Student: The target is a TFIIB-type zinc ribbon-containing protein from Spirochaetia: MSGGQNVKSVRIWRTLNVDEVKEQTMLIEDLYGFCGNCRAVGLNYLTDAACKECGTQFKYLASKLKDPAEIGKILNRIKKEGLSYQLIDRDHFERASAHDAVNKLFG

The starting nanobody, numbered sequentially like the target, is: QVQLQESGGGLVQAGGSLRLSCAASGNIGSIASMGWYRQAPGKEREFVAGIRSVRTRYADSVKGRFTISRDNAKNTVYLQMNSLKPEDTAVYYCAATLEGPFNAYWGQGTQVTVSS

Here is the predicted structure of the unmutated complex.
Amino acid sequence: MSGGQNVKSVRIWRTLNVDEVKEQTMLIEDLYGFCGNCRAVGLNYLTDAACKECGTQFKYLASKLKDPAEIGKILNRIKKEGLSYQLIDRDHFERASAHDAVNKLFG
Amino acid sequence: QVQLQESGGGLVQAGGSLRLSCAASGNIGSIASMGWYRQAPGKEREFVAGIRSVRTRYADSVKGRFTISRDNAKNTVYLQMNSLKPEDTAVYYCAATLEGPFNAYWGQGTQVTVSS
């Protein structure tokens, strides 16, 4: 049940265009997060399908959580509310975003 | 990267006012937005107010009573809190988001206590 969701989150992160993901991601701490496109604060992923300031539609949630049990709680909450977000690892994405920026400068 | 320092909290009677400050230091040129959150004992942290460029947003519970503003020269954001109520009692946290890093930064919090 939950194993496929964890695998999808990791694989989506590795195969996605960084700029596209950033534009459609909410970065979450708990219930509140900020927009990956415009950096607006005070968004709630349970109620805000789109950014209240720039209008981007959120497809992804980026979290710092590493514990499978805590990740499962977020995924269960998303499923329970009928939401369709894909969860990505914030730290891994952050490193890939930094790498991509360096490549663009020298590439 | 970015350090945030809140100040201005304290004890105040209901109906009174306080002004919180959040001074940013470090790599401040990349700050995209700043905001205030609060957490009362035994409750979840909640959004209070945010500012991005010239745009402001407020939680419904504080609209008309609280005003967020920014002094770009001082890299400081303020929360003017008027008509305070006992239910505004909480630790208030400043937060900032950056343009580059996919991350947010938080202050240590400042206690606001509103007595009846």

All structures and binding changes here come from computation, not from experiments.

In the binder's CDR3, Thr97 packs against the target's Phe34 and Arg39 and hydrogen-bonds to the Arg39 backbone. Does T97V strengthen binding?

Tutor: Yes, predicted binding strengthens, and this candidate becomes the parent. Valine gives up the hydrogen bond but keeps the packing and adds the target's Val41. A similarly sized, nonpolar side chain probably suits these greasy neighbours better.

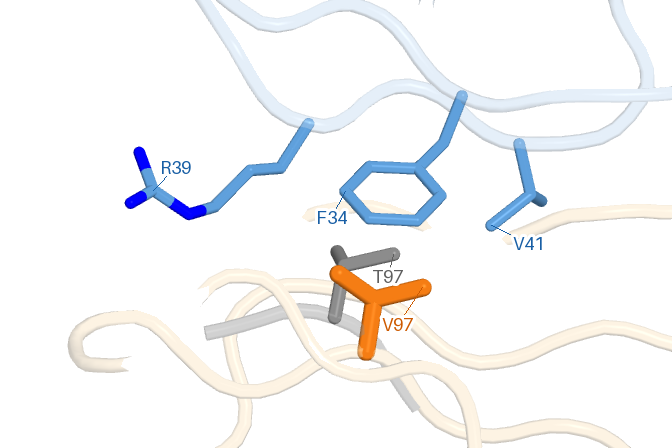
T97V beside target Phe34, Arg39 and Val41, with the old side chain gray, the new orange and target residues blue. Only one of the repeated predictions is pictured each time, with dashes for its possible hydrogen bonds; the discussion ignores those that don't recur across predictions.

Student: Phe102 in CDR3 touches the target's Leu27, Phe34, Gly36, Arg39, Phe93 and Glu94, and its backbone bonds to Arg90. Does F102V make the binder stick better?

Tutor: No, predicted binding stays roughly where it was, so the parent stands. Valine still reaches Leu27, Phe34, Arg39 and Phe93, suggesting that this patch doesn't require a ring.

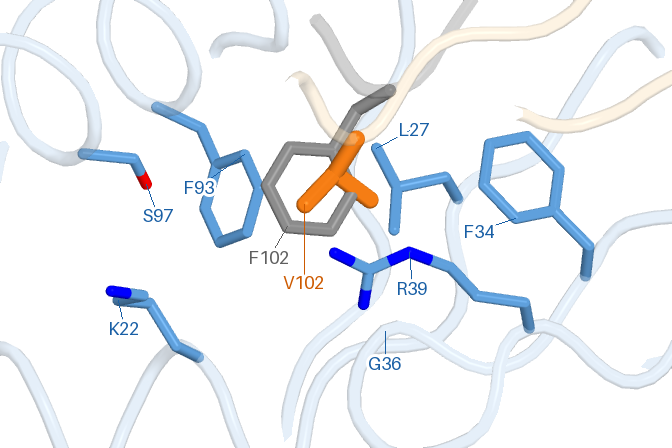
F102V with target residues including Leu27, Phe34, Arg39 and Phe93.

Student: Arg52 in CDR2 lies against the target's Cys38 and forms a salt bridge with Glu53. What would you anticipate from R52Q?

Tutor: A large predicted decline. Glutamine bonds to the Cys38 backbone and touches Ala40, but misses Glu53. The binder's Arg55 and Arg57 also lose their bonds to Glu53, so the loop's wider release of that residue may be the cause.

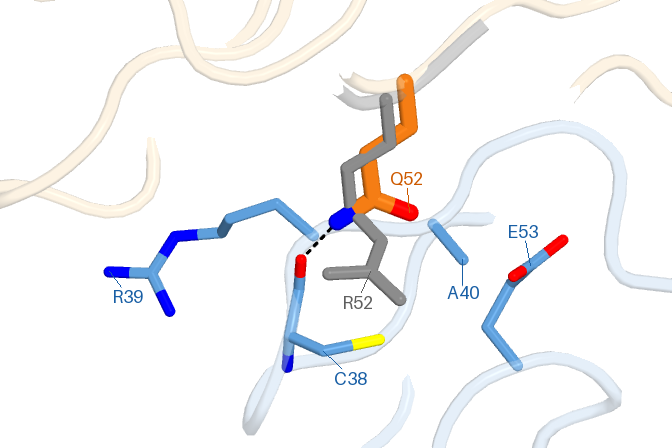
R52Q with target Cys38, Arg39, Ala40 and Glu53.

Student: Ala32 in CDR1 rests against the target's Arg39. How does A32Y change affinity?

Tutor: It probably lowers it sharply, and the model cannot place the binder reliably. There may be no room for a ring beside Arg39, though there are no trustworthy contacts to confirm that.

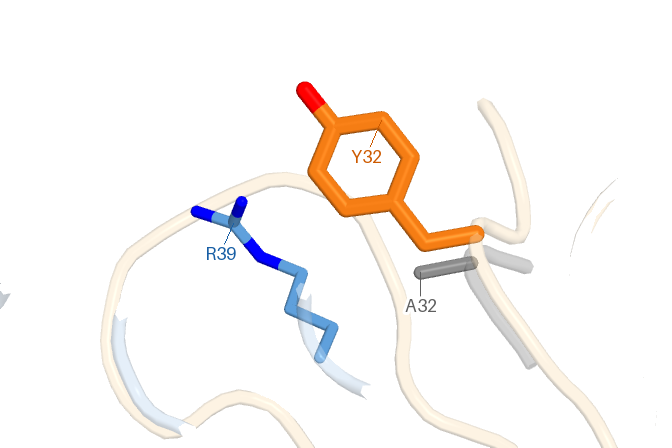
A32Y beside target Arg39.

Student: Ala104 in CDR3 touches the target's Phe34. Does A104R bring stronger binding than the parent's?

Tutor: Yes, stronger binding is predicted, and Arg104 is carried forward. It retains Phe34, forms salt bridges with the target's Glu29 and Asp30, and bonds to the Tyr32 backbone. A long, positive side chain reaches an acidic loop that alanine cannot, apparently outweighing some packing lost by the binder's Tyr37.

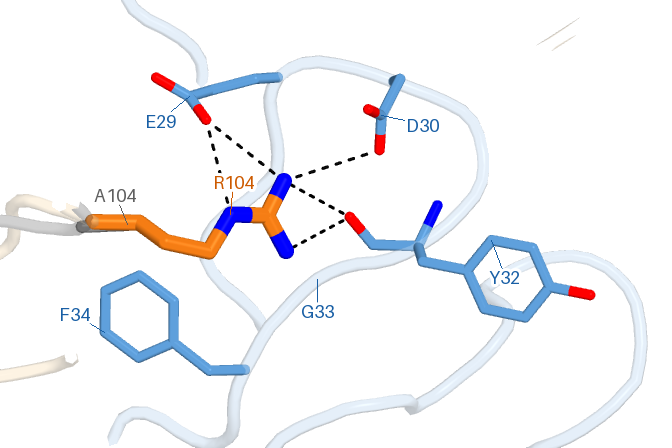
A104R with target Glu29, Asp30, Tyr32 and Phe34.

Student: Pro101 in CDR3 has no consistent contact with the target. Does P101G strengthen binding?

Tutor: Yes, in the model it does, giving a new parent. The Gly101 backbone bonds to the target's Arg39, while the binder's Leu98 and Glu99 lose their backbone bonds to it. Glycine's flexibility may let the loop settle more comfortably around that arginine.

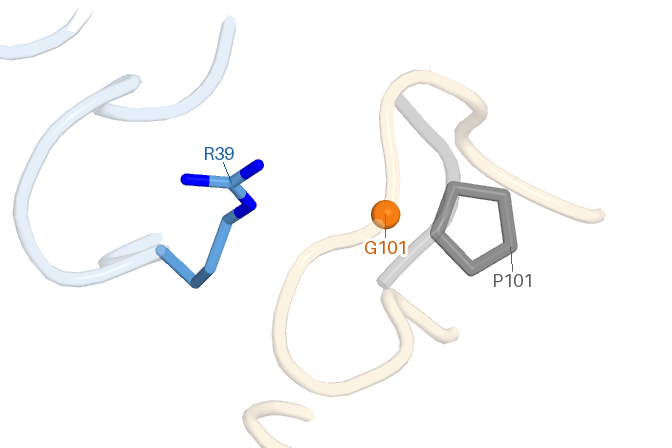
P101G beside target Arg39.

Student: Val97 now sits against the target's Phe34 and Arg39. Would V97Y help the binder stick?

Tutor: No, predicted binding is much worse, and no dependable arrangement of the complex emerges. A site that accommodates threonine and valine is probably too cramped for tyrosine.

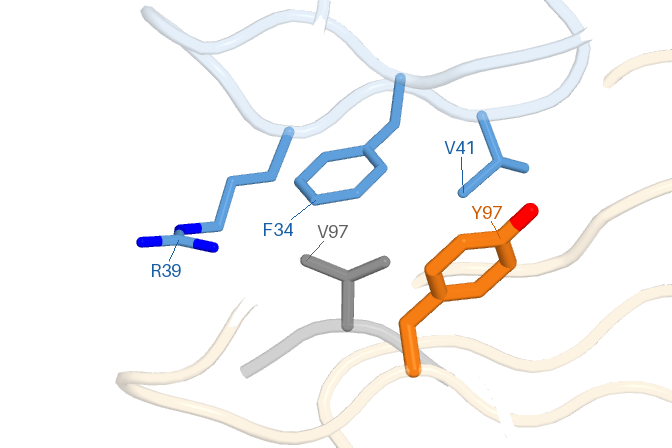
V97Y with target Phe34, Arg39 and Val41.

Student: Ser33 in CDR1 bonds to the target's Arg39 backbone and touches Val41. What do you expect from S33A?

Tutor: Essentially no predicted change, so serine stays. Alanine loses the bond but keeps Val41, which the binder's Val97 now touches too. The hydroxyl seems dispensable.

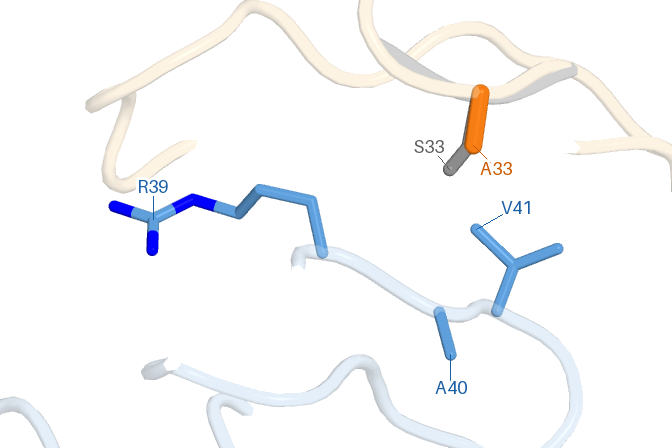
S33A with target Arg39, Ala40 and Val41.

Student: In this parent, Phe102 contacts the target's Leu27, Phe93, Glu94 and Ser97, with its backbone bonded to Arg90. How does F102W affect affinity?

Tutor: It probably leaves it unchanged, and phenylalanine is kept. Tryptophan preserves those contacts and adds Lys22, Gly36 and Arg39. Taken with the valine result, this suggests a patch that accepts hydrophobic side chains of various sizes without rewarding bulk.

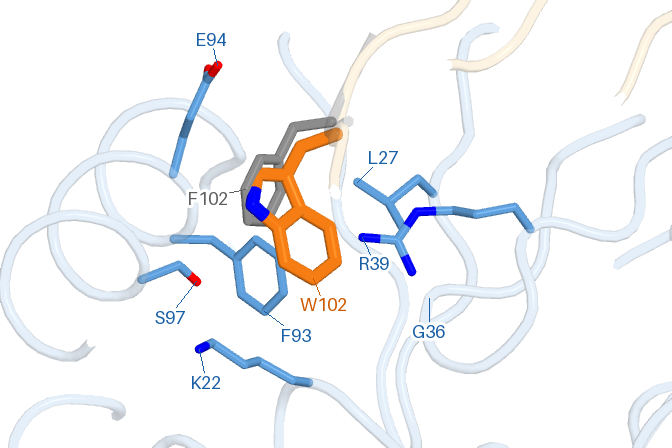
F102W with target residues including Lys22, Leu27, Arg39 and Phe93.

Student: Arg52 packs against the target's Cys38, Ala40 and Glu53, salt-bridging the last. Does R52S bind more strongly than the parent?

Tutor: No, predicted binding matches the parent, which stays. Serine hydrogen-bonds to Glu53, and the binder's Arg55 and Arg57 keep their bonds to it. Positive charge at 52 therefore seems optional. What may matter is the loop's hold on Glu53, which serine preserves and glutamine does not.

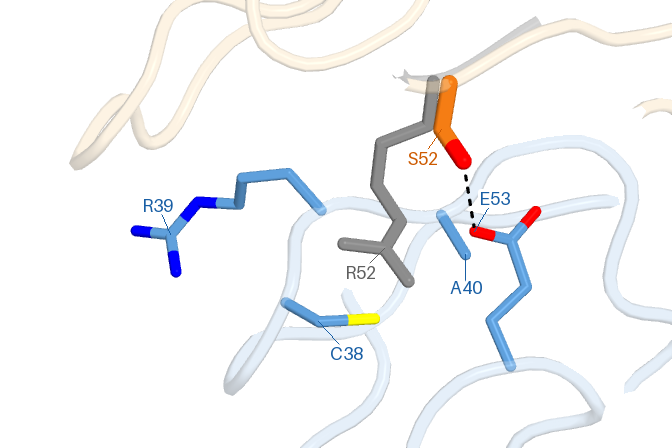
R52S with target Cys38, Arg39, Ala40 and Glu53.

Student: Arg57 in CDR2 bonds to the target's Val41 backbone and pairs with Glu53, but also lies against the positive Lys52. Does R57K strengthen binding?

Tutor: No, computed binding stays about the same. Lysine trades those contacts for a bond to the target's Gly42 backbone. Losing an attraction and a repulsion together may roughly cancel out.

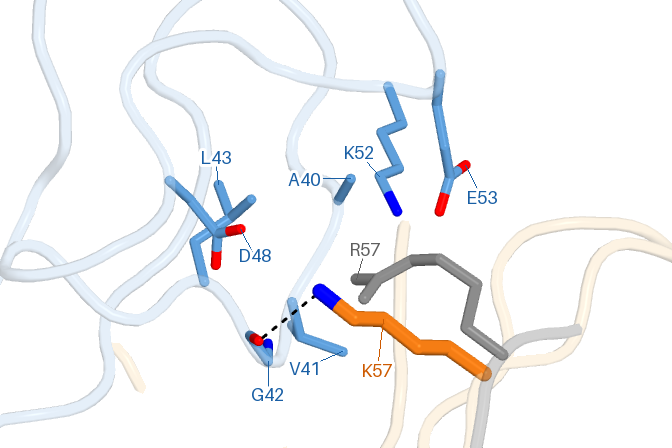
R57K with target residues including Val41, Gly42, Lys52 and Glu53.

Student: Gly35 in CDR1 only grazes the target's Val41. Does G35I make the binder stick better?

Tutor: No, it makes predicted binding far worse. Isoleucine packs against Val41, but the binder's Phe47 loses that contact, and Arg52 and Arg55 loosen their hold on the target's Glu53. The added bulk likely fills space the target needs and shifts the fit.

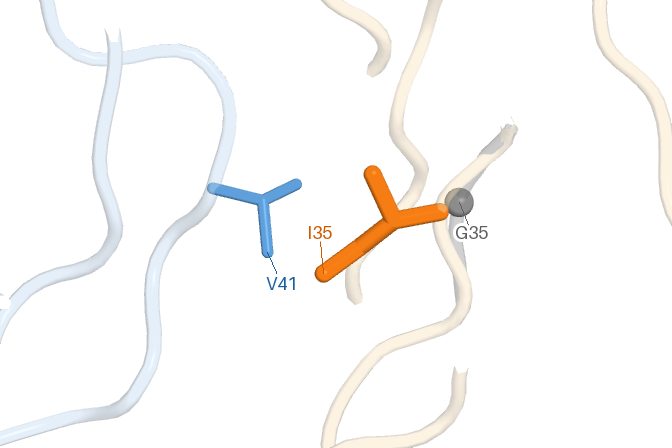
G35I beside target Val41, with the old binder overlaid on the new pose.

Student: Back at Val97, against the target's Phe34 and Arg39, what would you anticipate from V97F?

Tutor: A steep predicted decline, with no convincing placement of the binder. Phenylalanine lacks tyrosine's hydroxyl and fares as poorly, which points to the size of the ring.

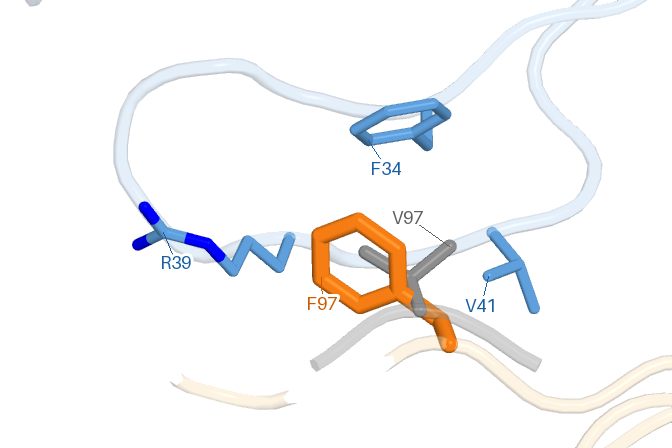
V97F with target Phe34, Arg39 and Val41.

Student: Arg57 still contacts the target's Val41, Lys52 and Glu53. What does R57P do to affinity?

Tutor: It probably leaves it unchanged. Proline merely brushes Val41 and Glu53. The binder's Arg55 loses its bond to Glu53, but Arg52 keeps its salt bridge, which may be enough to anchor the loop.

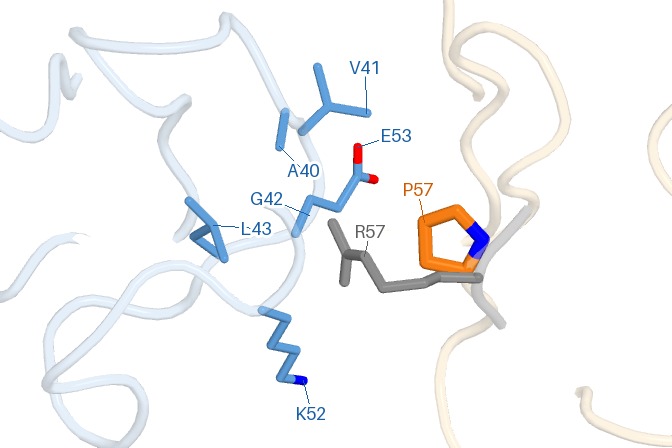
R57P with target residues including Val41, Lys52 and Glu53.

Student: Gly50 in CDR2 makes only faint contact with the target's Val41. Does G50Y give stronger binding than the parent's?

Tutor: No, predicted binding weakens greatly. Tyrosine packs against Val41 and Glu53 and hydrogen-bonds to Glu53, yet the binder's Phe47 loses Val41 and Arg57 loses its salt bridge. As at position 35, filling the space beside Val41 appears to disturb the existing fit.

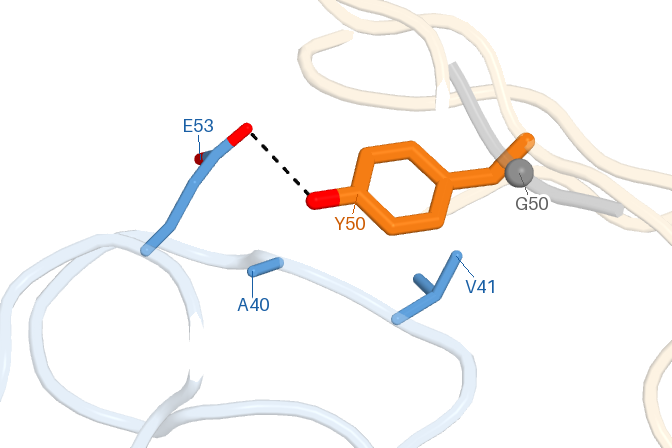
G50Y with target Ala40, Val41 and Glu53.

Student: Does R57Q strengthen binding, given Arg57's bonds to the target's Val41 and Glu53 and its closeness to Lys52?

Tutor: No, predicted binding is about the same, so arginine remains. Glutamine simply rests against Lys52. With lysine, proline and glutamine all tolerated, this position seems to contribute little overall.

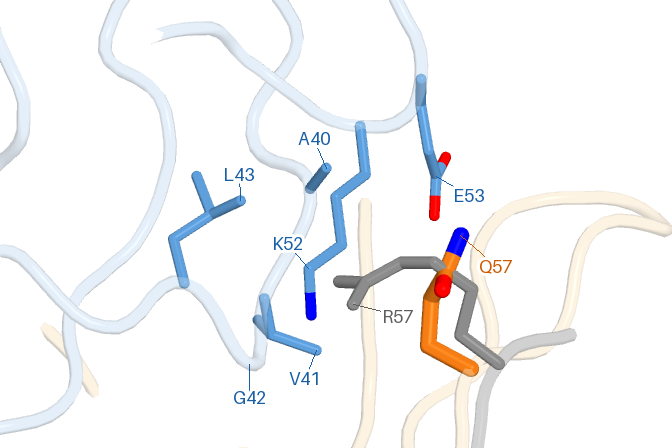
R57Q with target residues including Val41, Lys52 and Glu53.

Student: Which design comes out best?

Tutor: The one carrying T97V, A104R and P101G. It is predicted to bind far better than the starting nanobody, with a confidently modelled interface: QVQLQESGGGLVQAGGSLRLSCAASGNIGSIASMGWYRQAPGKEREFVAGIRSVRTRYADSVKGRFTISRDNAKNTVYLQMNSLKPEDTAVYYCAAVLEGGFNRYWGQGTQVTVSS

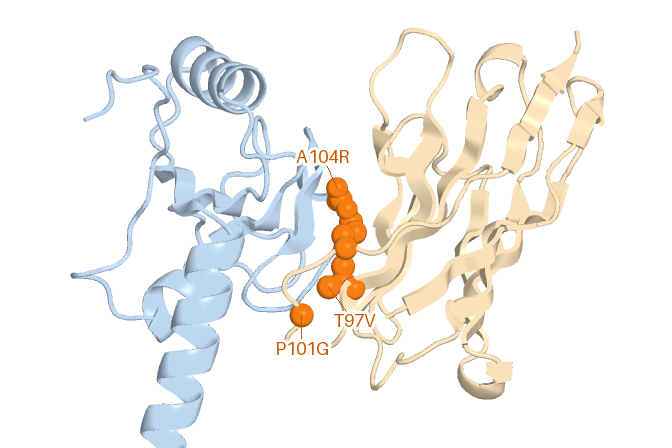
The final complex, with the target pale blue, the binder pale orange and side chains that differ from the start as orange spheres.

Student: So what does this target want from a binder?

Tutor: The predictions favor a close fit around the target's Phe34, Arg39 and Val41. On the binder, that means a compact nonpolar residue at 97, a flexible glycine at 101 whose backbone can meet Arg39, and an arginine at 104 that reaches the target's Glu29 and Asp30.

Binder Phe47 covers the target's Tyr32, Val41 and Gly42, while hydrophobic residues of several sizes at 102 can cover Leu27 and Phe93. CDR2 should keep a polar hold on the target's Glu53, with either arginine or serine at 52. Position 57 is forgiving, and 33 accepts serine or alanine.

The predictions disfavor glutamine at 52, aromatic rings at 32 or 97, and bulky replacements for the glycines at 35 and 50. Around the target's Arg39 and Val41, leaving room appears to matter more than adding contacts.